Student: The target is the HisH subunit of imidazole glycerol phosphate synthase: MRVAIIDYGSGNLRSATKAFERAAREAGIDATIDLTDKPDHVASADRIVLPGVGAYADCSAGLNAMPGMHEALIEAVEKKAHPFLGICVGMQLMSSRGLEKTVSTGLGWIEGDVVEMTPSDPTLKIPQIGWNTLEIRHAHPLFDGIKTGADGLHAYFVHSYHLAAKHSTDVIATTNYGGAMTAFVGRDNMAGAQFHPEKSQTLGLALISNFLRWKP

The starting minibinder is: NEILRDPERREFFRELSDFVRIYRKPGVFTIEELVRFDIEADAGFQDDGKTRLSDLSIEEIVELVRRLN

In silico complex, binder last:
């Protein structure tokens, strides 16, 4: 299979490529990890990964500036229904809108707005930078065999904003940061992590392995 | 810069510098705090006797990131 990681100038591109290559190798999966800025490589890929770091508006502008890339995403993810994973701001771009600095239009796959976190505990810093646990809200194949909850594995979080999803069924997992914050979203063949699987050690590699096997 | 001749090292420092640039916040997160956290997150910040960047100490990494930012 071929997995396209979209290079639109944002994301932990090296770390994501290395993590996917390692997960494929350790799982015995014959996968080519294609870090690409080419729409035709994305449109023809078996699985799609959208990374991103920084501000929603900057990532949205960077992705939209690529001629043909939006059409390639529609072809691969909506028409062909190939598995999709958004990472950090790449997950946030799945939303209806981002409200960081300005109002930016997203891909519209997960209804909701990306808004600044307002933790109920005023001693908590924004951004959240640290290891945190996941609370599963709805069973999902990407979490198969992953220990979650208070005694579970930790994920790597670095963010100031989170996706306030309109539909609770789209929120697969939350993290507790002065309240429940969206940690993982899912709908049909589309998934997104607010945390960074490429930096989340055992949890991250297990999630990537599950994604490579996922048959939504 | 001799450290940045290696493509693998260049990409590592690019990602680390981007992380620091995005999340550094005066009075909240220093460059050193962010670098130490991110290196810790790279789970294998231990060698096979070496670090992920094999010959560099955390202090050398922090100093290089300071110069790049």
């Amino acid at each position: 299979m071929r997995v396209a990681i979209i290079d639109y100038g944002s994301g932990n591109l090296r770390s994501a490529t290395k993590a996917f290559e390692r997960a494929a190798r350790e799982a015995g999966i014959d996968a080519t990890i294609d870090l690409t800025d080419k729409p035709d490589h994305v449109a023809s890929a078996d699985r799609i990964v959208l990374p991103g770091v920084g501000a929603y508006a900057d990532c949205s502008a960077g992705l939209n500036a690529m001629p043909g890339m939006h059409e390639a995403l529609i072809e691969a993810v909506e028409k062909k229904a190939h598995p999709f994973l958004g990472i950090c701001v790449g997950m946030q771009l799945m939303s209806s809108r981002g409200l960081e600095k300005t109002v930016s239009t997203g891909l519209g796959w997960i209804e909701g707005d990306v808004v600044e976190m307002t933790p109920s505990d005023p001693t908590l810093k924004i951004p959240q930078i640290g290891w945190n646990t996941l609370e599963i809200r709805h069973a999902h194949p990407l979490f198969d065999g992953i220990k979650t909850g208070a005694d579970g594995l930790h994920a790597y979080f670095v963010h100031s904003y989170h996706l306030a999803a309109k539909h609770s069924t789209d929120v697969i997992a939350t993290t507790n940061y002065g309240g429940a914050m969206t940690a993982f979203v899912g709908r049909d063949n589309m998934a997104g992590a607010q945390f960074h699987p490429e930096k989340s050690q055992t949890l991250g590699l297990a999630l990537i392995s599950n994604f490579l096997r996922w048959k939504p | 810069n001799e450290i940045l001749r290696d493509p693998e090292r260049r990409e590592f420092f690019r990602e680390l510098s981007d992380f620091v640039r995005i999340y550094r916040k005066p009075g909240v997160f220093t460059i050193e705090e962010l670098v130490r956290f991110d290196i810790e997150a790279d789970a294998g910040f231990q060698d096979d006797g070496k670090t992920r960047l094999s010959d560099l100490s955390i202090e050398e990494i922090v100093e290089l990131v300071r110069r790049l930012n």

All structures and binding effects here are computed predictions, not measurements.

What does E15I/F19K do in the first round?

Tutor: Predicted affinity falls. In the binder's first helix, E15 hydrogen-bonds to the target's backbone at L13, R14 and S15, while F19 rests against target V158. Isoleucine cannot make those bonds, and lysine puts a charge in a hydrophobic contact. Either could be responsible, since the variant cannot be placed reliably.

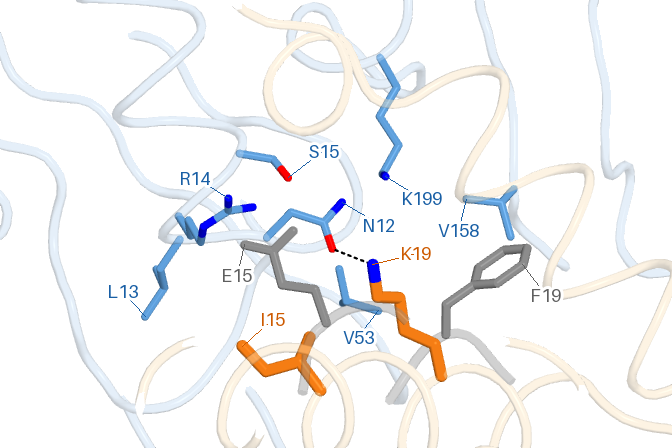
E15I/F19K near target N12, R14, S15 and V158, with old side chains gray, new ones orange and target residues blue. Throughout, dashed lines are the polar contacts of just the one model drawn; the text goes by what most predictions agree on, which may be fewer bonds.

Student: What about Y23M?

Tutor: Predicted affinity holds steady. Methionine loses the tyrosine's hydrogen bond to the backbone of target V158 but still touches P127, I129 and V158, suggesting that packing matters more at this first-helix position. The baseline keeps Y23.

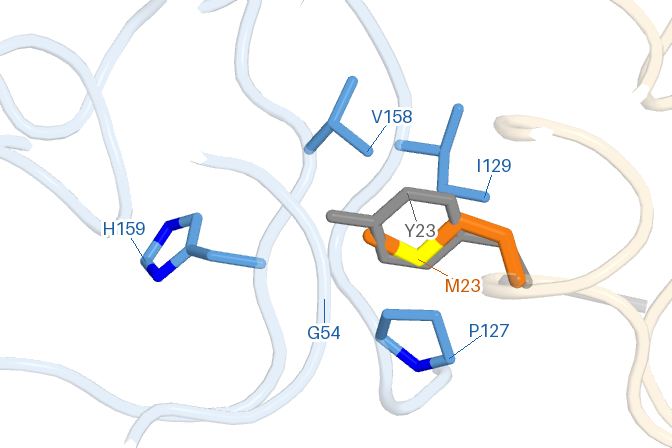
Y23M beside target P127, I129 and V158.

Student: And I22T/V28A/A43G?

Tutor: This is a poorer predicted binder, with no dependable pose. In the baseline, I22 meets target V53 and G54, loop residue V28 lies against target K125, and A43 grazes target Q201. Smaller side chains may give up packing, and glycine may loosen the second helix, but these effects cannot be separated.

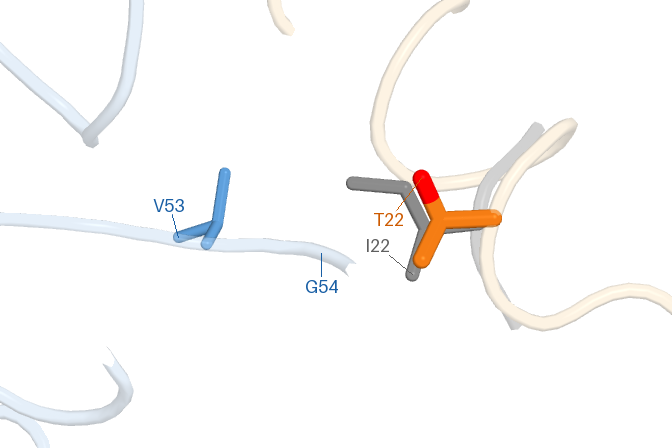
I22T with target V53 and G54.

Student: How does F37L fare?

Tutor: It is expected to make little difference, and is not kept. From the second helix, leucine reaches target I129 as phenylalanine does, so the aromatic ring seems dispensable.

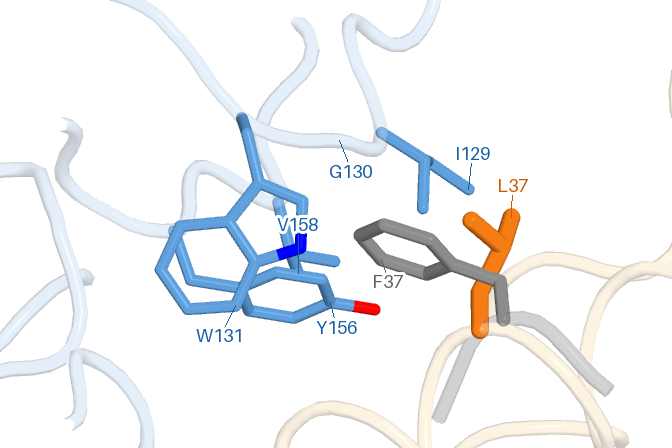
F37L near target I129, W131 and Y156.

Student: What happens with A41P?

Tutor: It is predicted to destabilize the complex severely. Binder A41 sits against target Y156, and its backbone hydrogen-bonds to target Q201. The variant's placement is uncertain, but proline lacks an amide hydrogen and probably distorts the second helix where it meets the target.

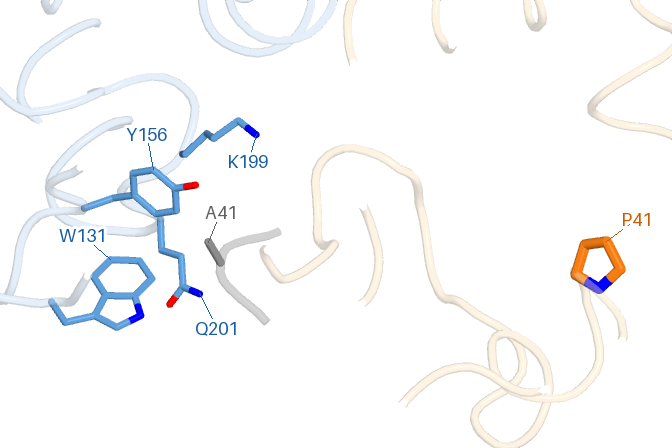
A41P overlaid on the baseline pose, near target Y156 and Q201.

Student: Next is R14V/V28A/F29D.

Tutor: Predicted affinity falls sharply, and no clear binding mode emerges. The binder's R14 has no consistent partner, but its loop residues V28 and F29 contact target K125, with F29 also covering P127 and I129. Aspartate on that largely hydrophobic patch is a plausible cause, though this round does not isolate it.

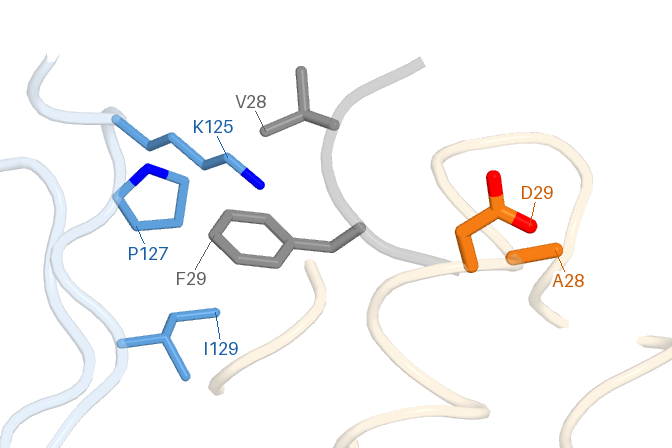
V28A/F29D overlaid on the baseline pose, with target K125, P127 and I129.

Student: Does E40N change anything?

Tutor: Predicted binding is about the same. In the second helix, E40 only brushes target Q201, whereas N40 makes a backbone hydrogen bond to it. That brings no evident benefit, and E40 stays.

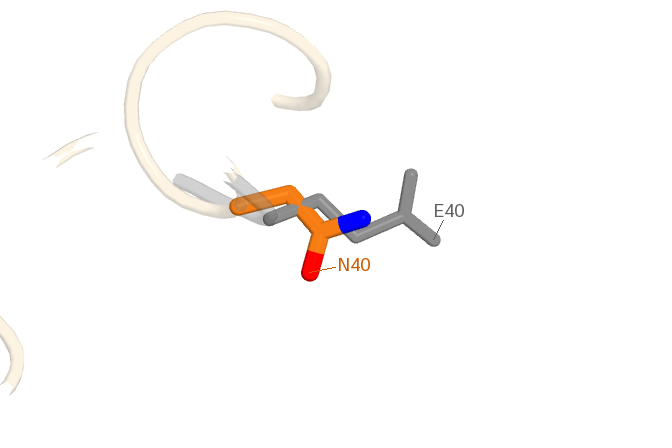
E40N, with no target residue near enough to draw.

Student: And F29E/F37R?

Tutor: The pair is expected to hurt badly. Both binder phenylalanines lean on target I129, and charged side chains are costly to bury against hydrocarbon. That is an inference, as the variant has no trustworthy pose. The starting design remains the baseline.

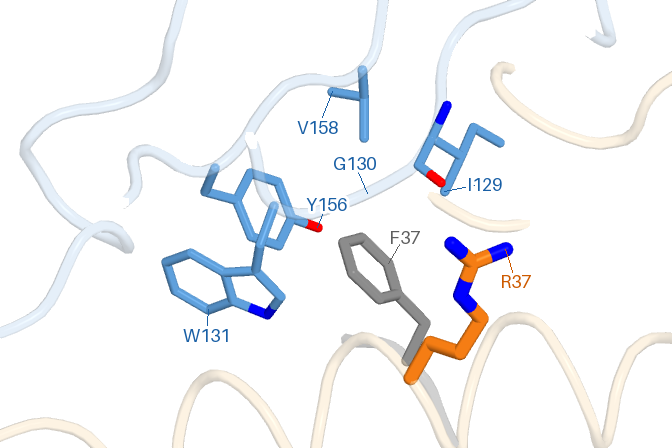
F37R overlaid on the baseline pose, near target I129, Y156 and V158.

Student: What does D18R/F29Y/D38E do?

Tutor: Predicted affinity rises greatly, and this becomes the baseline. Y29 preserves the ring's contacts and adds a hydrogen bond to the backbone of target P127. In the second helix, E38 keeps the salt bridge to target K199, packs against it, and reaches target Y156 for packing and a hydrogen bond. R18, replacing an unengaged first-helix aspartate, only skims target G11. Binder E33 also gains a salt bridge to target K125. This round alone cannot divide the credit.

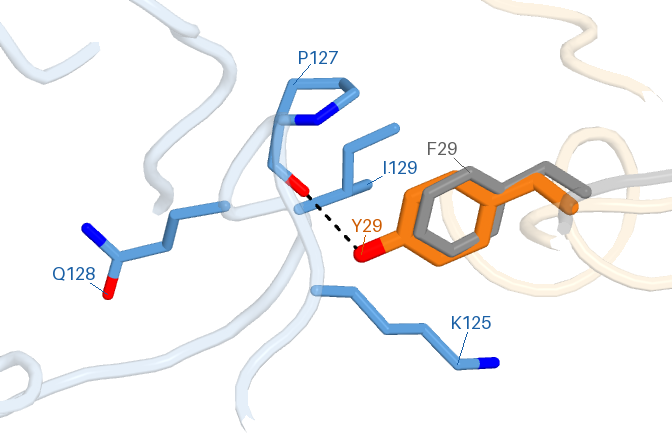
F29Y among target K125, P127 and I129.

Student: How about D47E?

Tutor: It is expected to help, and is carried forward. Loop residue D47 forms a salt bridge with target R22. The longer glutamate lies along that arginine and pairs with target R25 instead, although the like-charged target E26 is still close. Binder A41 also regains its backbone bond to target Q201. The extra reach may suit this target helix.

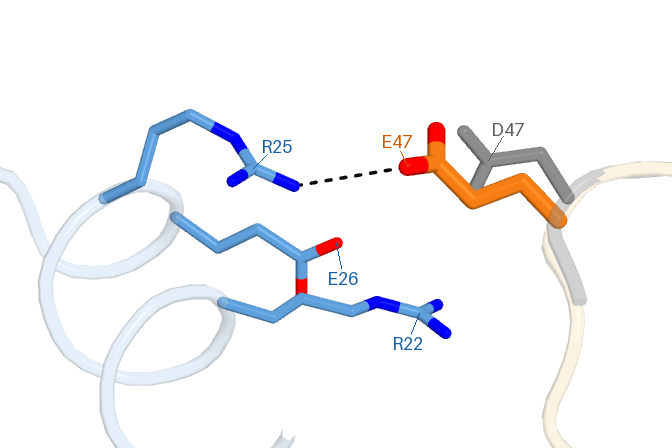
D47E with target R22, R25 and E26.

Student: What about E38D?

Tutor: The result is expected to be a much weaker binder, so E38 stays. Aspartate retains the salt bridge to target K199 but loses the packing there and its contacts with target Y156. The charge is unchanged, so glutamate's extra methylene appears important, and probably contributes to the gain from D18R/F29Y/D38E.

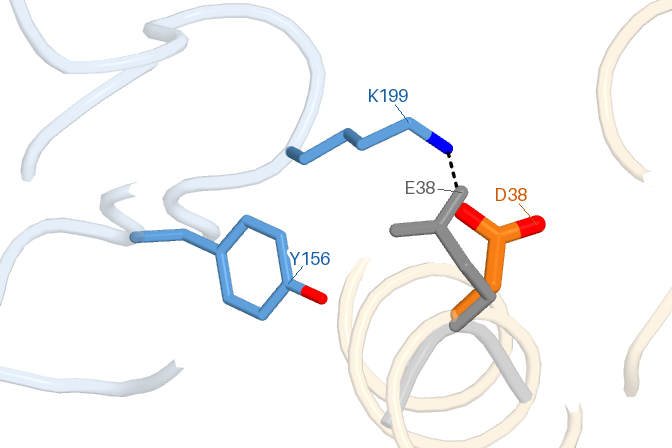
E38D beside target Y156 and K199.

Student: And G44T/F45N?

Tutor: Predicted affinity falls, and the baseline stands. At the end of the second helix, F45 nestles among target A19, E198, K199, Q201 and L205. Asparagine gives up most of that for hydrogen bonds to the target backbone at K199 and Q201, while T44 bonds to Q201, which glycine hardly reaches. The new polar contacts apparently fail to repay the lost packing, though either replacement could contribute.

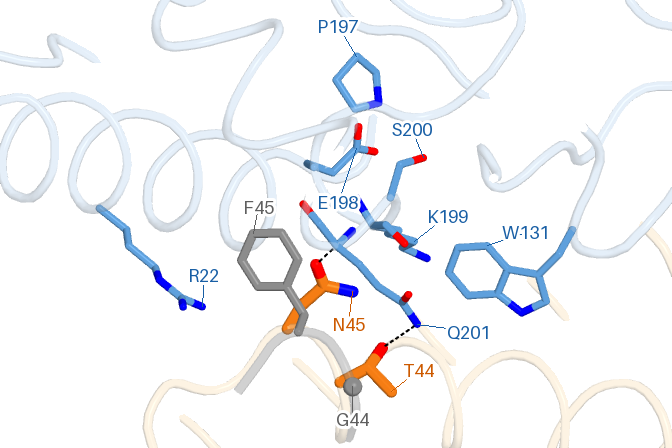
G44T/F45N near target R22, E198, K199 and Q201.

Student: What comes of F37I?

Tutor: It is an equally good predicted binder, or nearly so, and F37 is retained. Isoleucine loses touch with target G130 but holds on to I129 and Y156. As with leucine, a sizeable hydrophobic side chain seems sufficient.

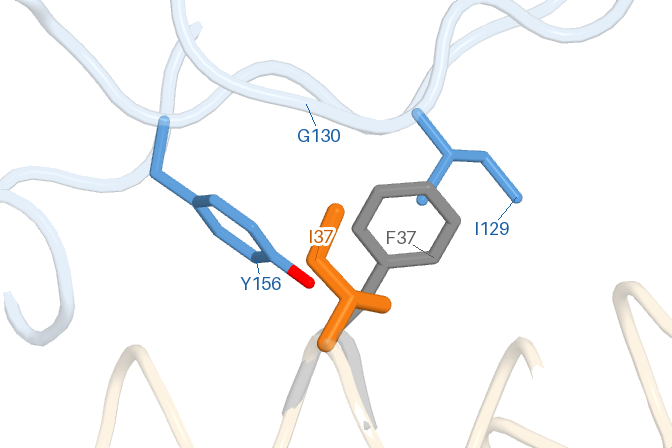
F37I with target I129, G130 and Y156.

Student: How does Q46E/R52P compare?

Tutor: These loop replacements are predicted to stabilize the complex, and both join the baseline. Q46 grazes target R22, and E46 grazes K18 too, so negative charge may suit that basic surface. P52 trades arginine's hydrogen bond to target S15 for slight contact with target R14. That residue now engages binder E8 and F12, perhaps because a nearby positive charge is gone, and binder E15 pairs with target K199. Some packing is lost elsewhere, and the contacts do not settle which replacement helps.

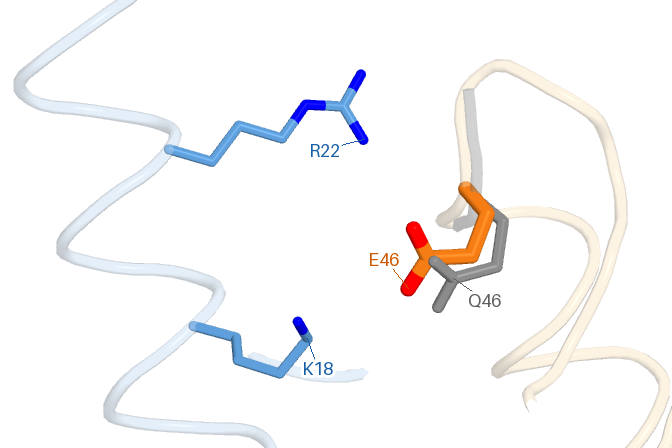
Q46E near target K18 and R22.

Student: And I22V/E33K/E46R?

Tutor: Predicted affinity falls steeply, so none is kept. V22 no longer reaches target V53 and G54, K33 in the second helix loses the salt bridge to target K125, and R46 brings positive charge near target R22. Binder E15 also loses bonds to target R14 and K199. Lost packing and charge reversal may both play a part.

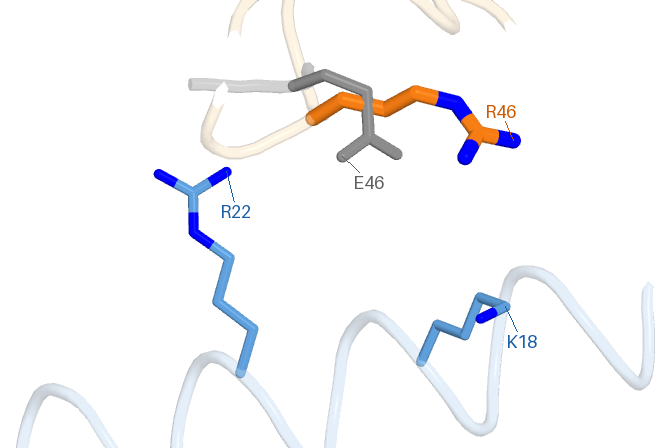
E46R near target K18 and R22.

Student: Which design is best overall?

Tutor: The one carrying D18R/F29Y/D38E/Q46E/D47E/R52P, a far better predicted binder than the start: NEILRDPERREFFRELSRFVRIYRKPGVYTIEELVRFEIEADAGFEEDGKTPLSDLSIEEIVELVRRLN

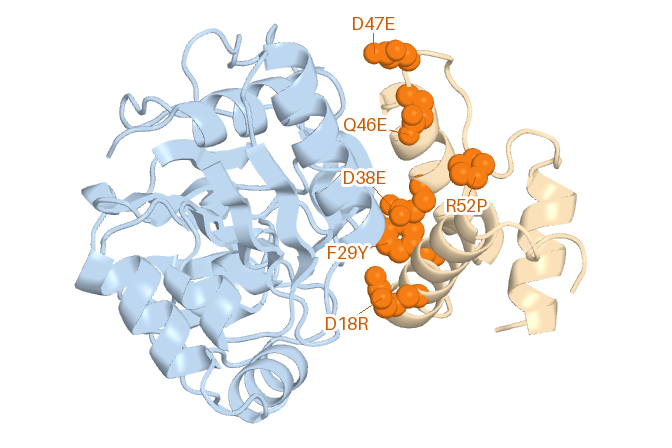
The final complex, with the target pale blue, the binder pale orange and side chains that differ from the start as orange spheres.

Student: What does this target want from a binder?

Tutor: The predictions favor hydrophobic cover for the target's P127, I129, Y156 and V158, supplied by binder positions 19, 23, 29, 37 and 41. Methionine is tolerated at 23, and leucine or isoleucine at 37, while the best design has tyrosine at 29 and a small alanine at 41. Binder I22, V28 and F45 extend the packing, though their evidence comes from combined replacements.

Around this core, they favor acidic side chains with enough reach. The clearest case is binder E38, spanning target Y156 and K199. Binder E15 bonds to the target backbone at R14 and S15, binder E33 pairs with target K125, and binder E8, E46 and E47 face the target's basic helix.

They disfavor charges in the hydrophobic patch, proline at helical position 41 and shortening E38. Less certainly, they also disfavor positive charge at 33 or 46 and trading the ring at 45 for hydrogen bonds.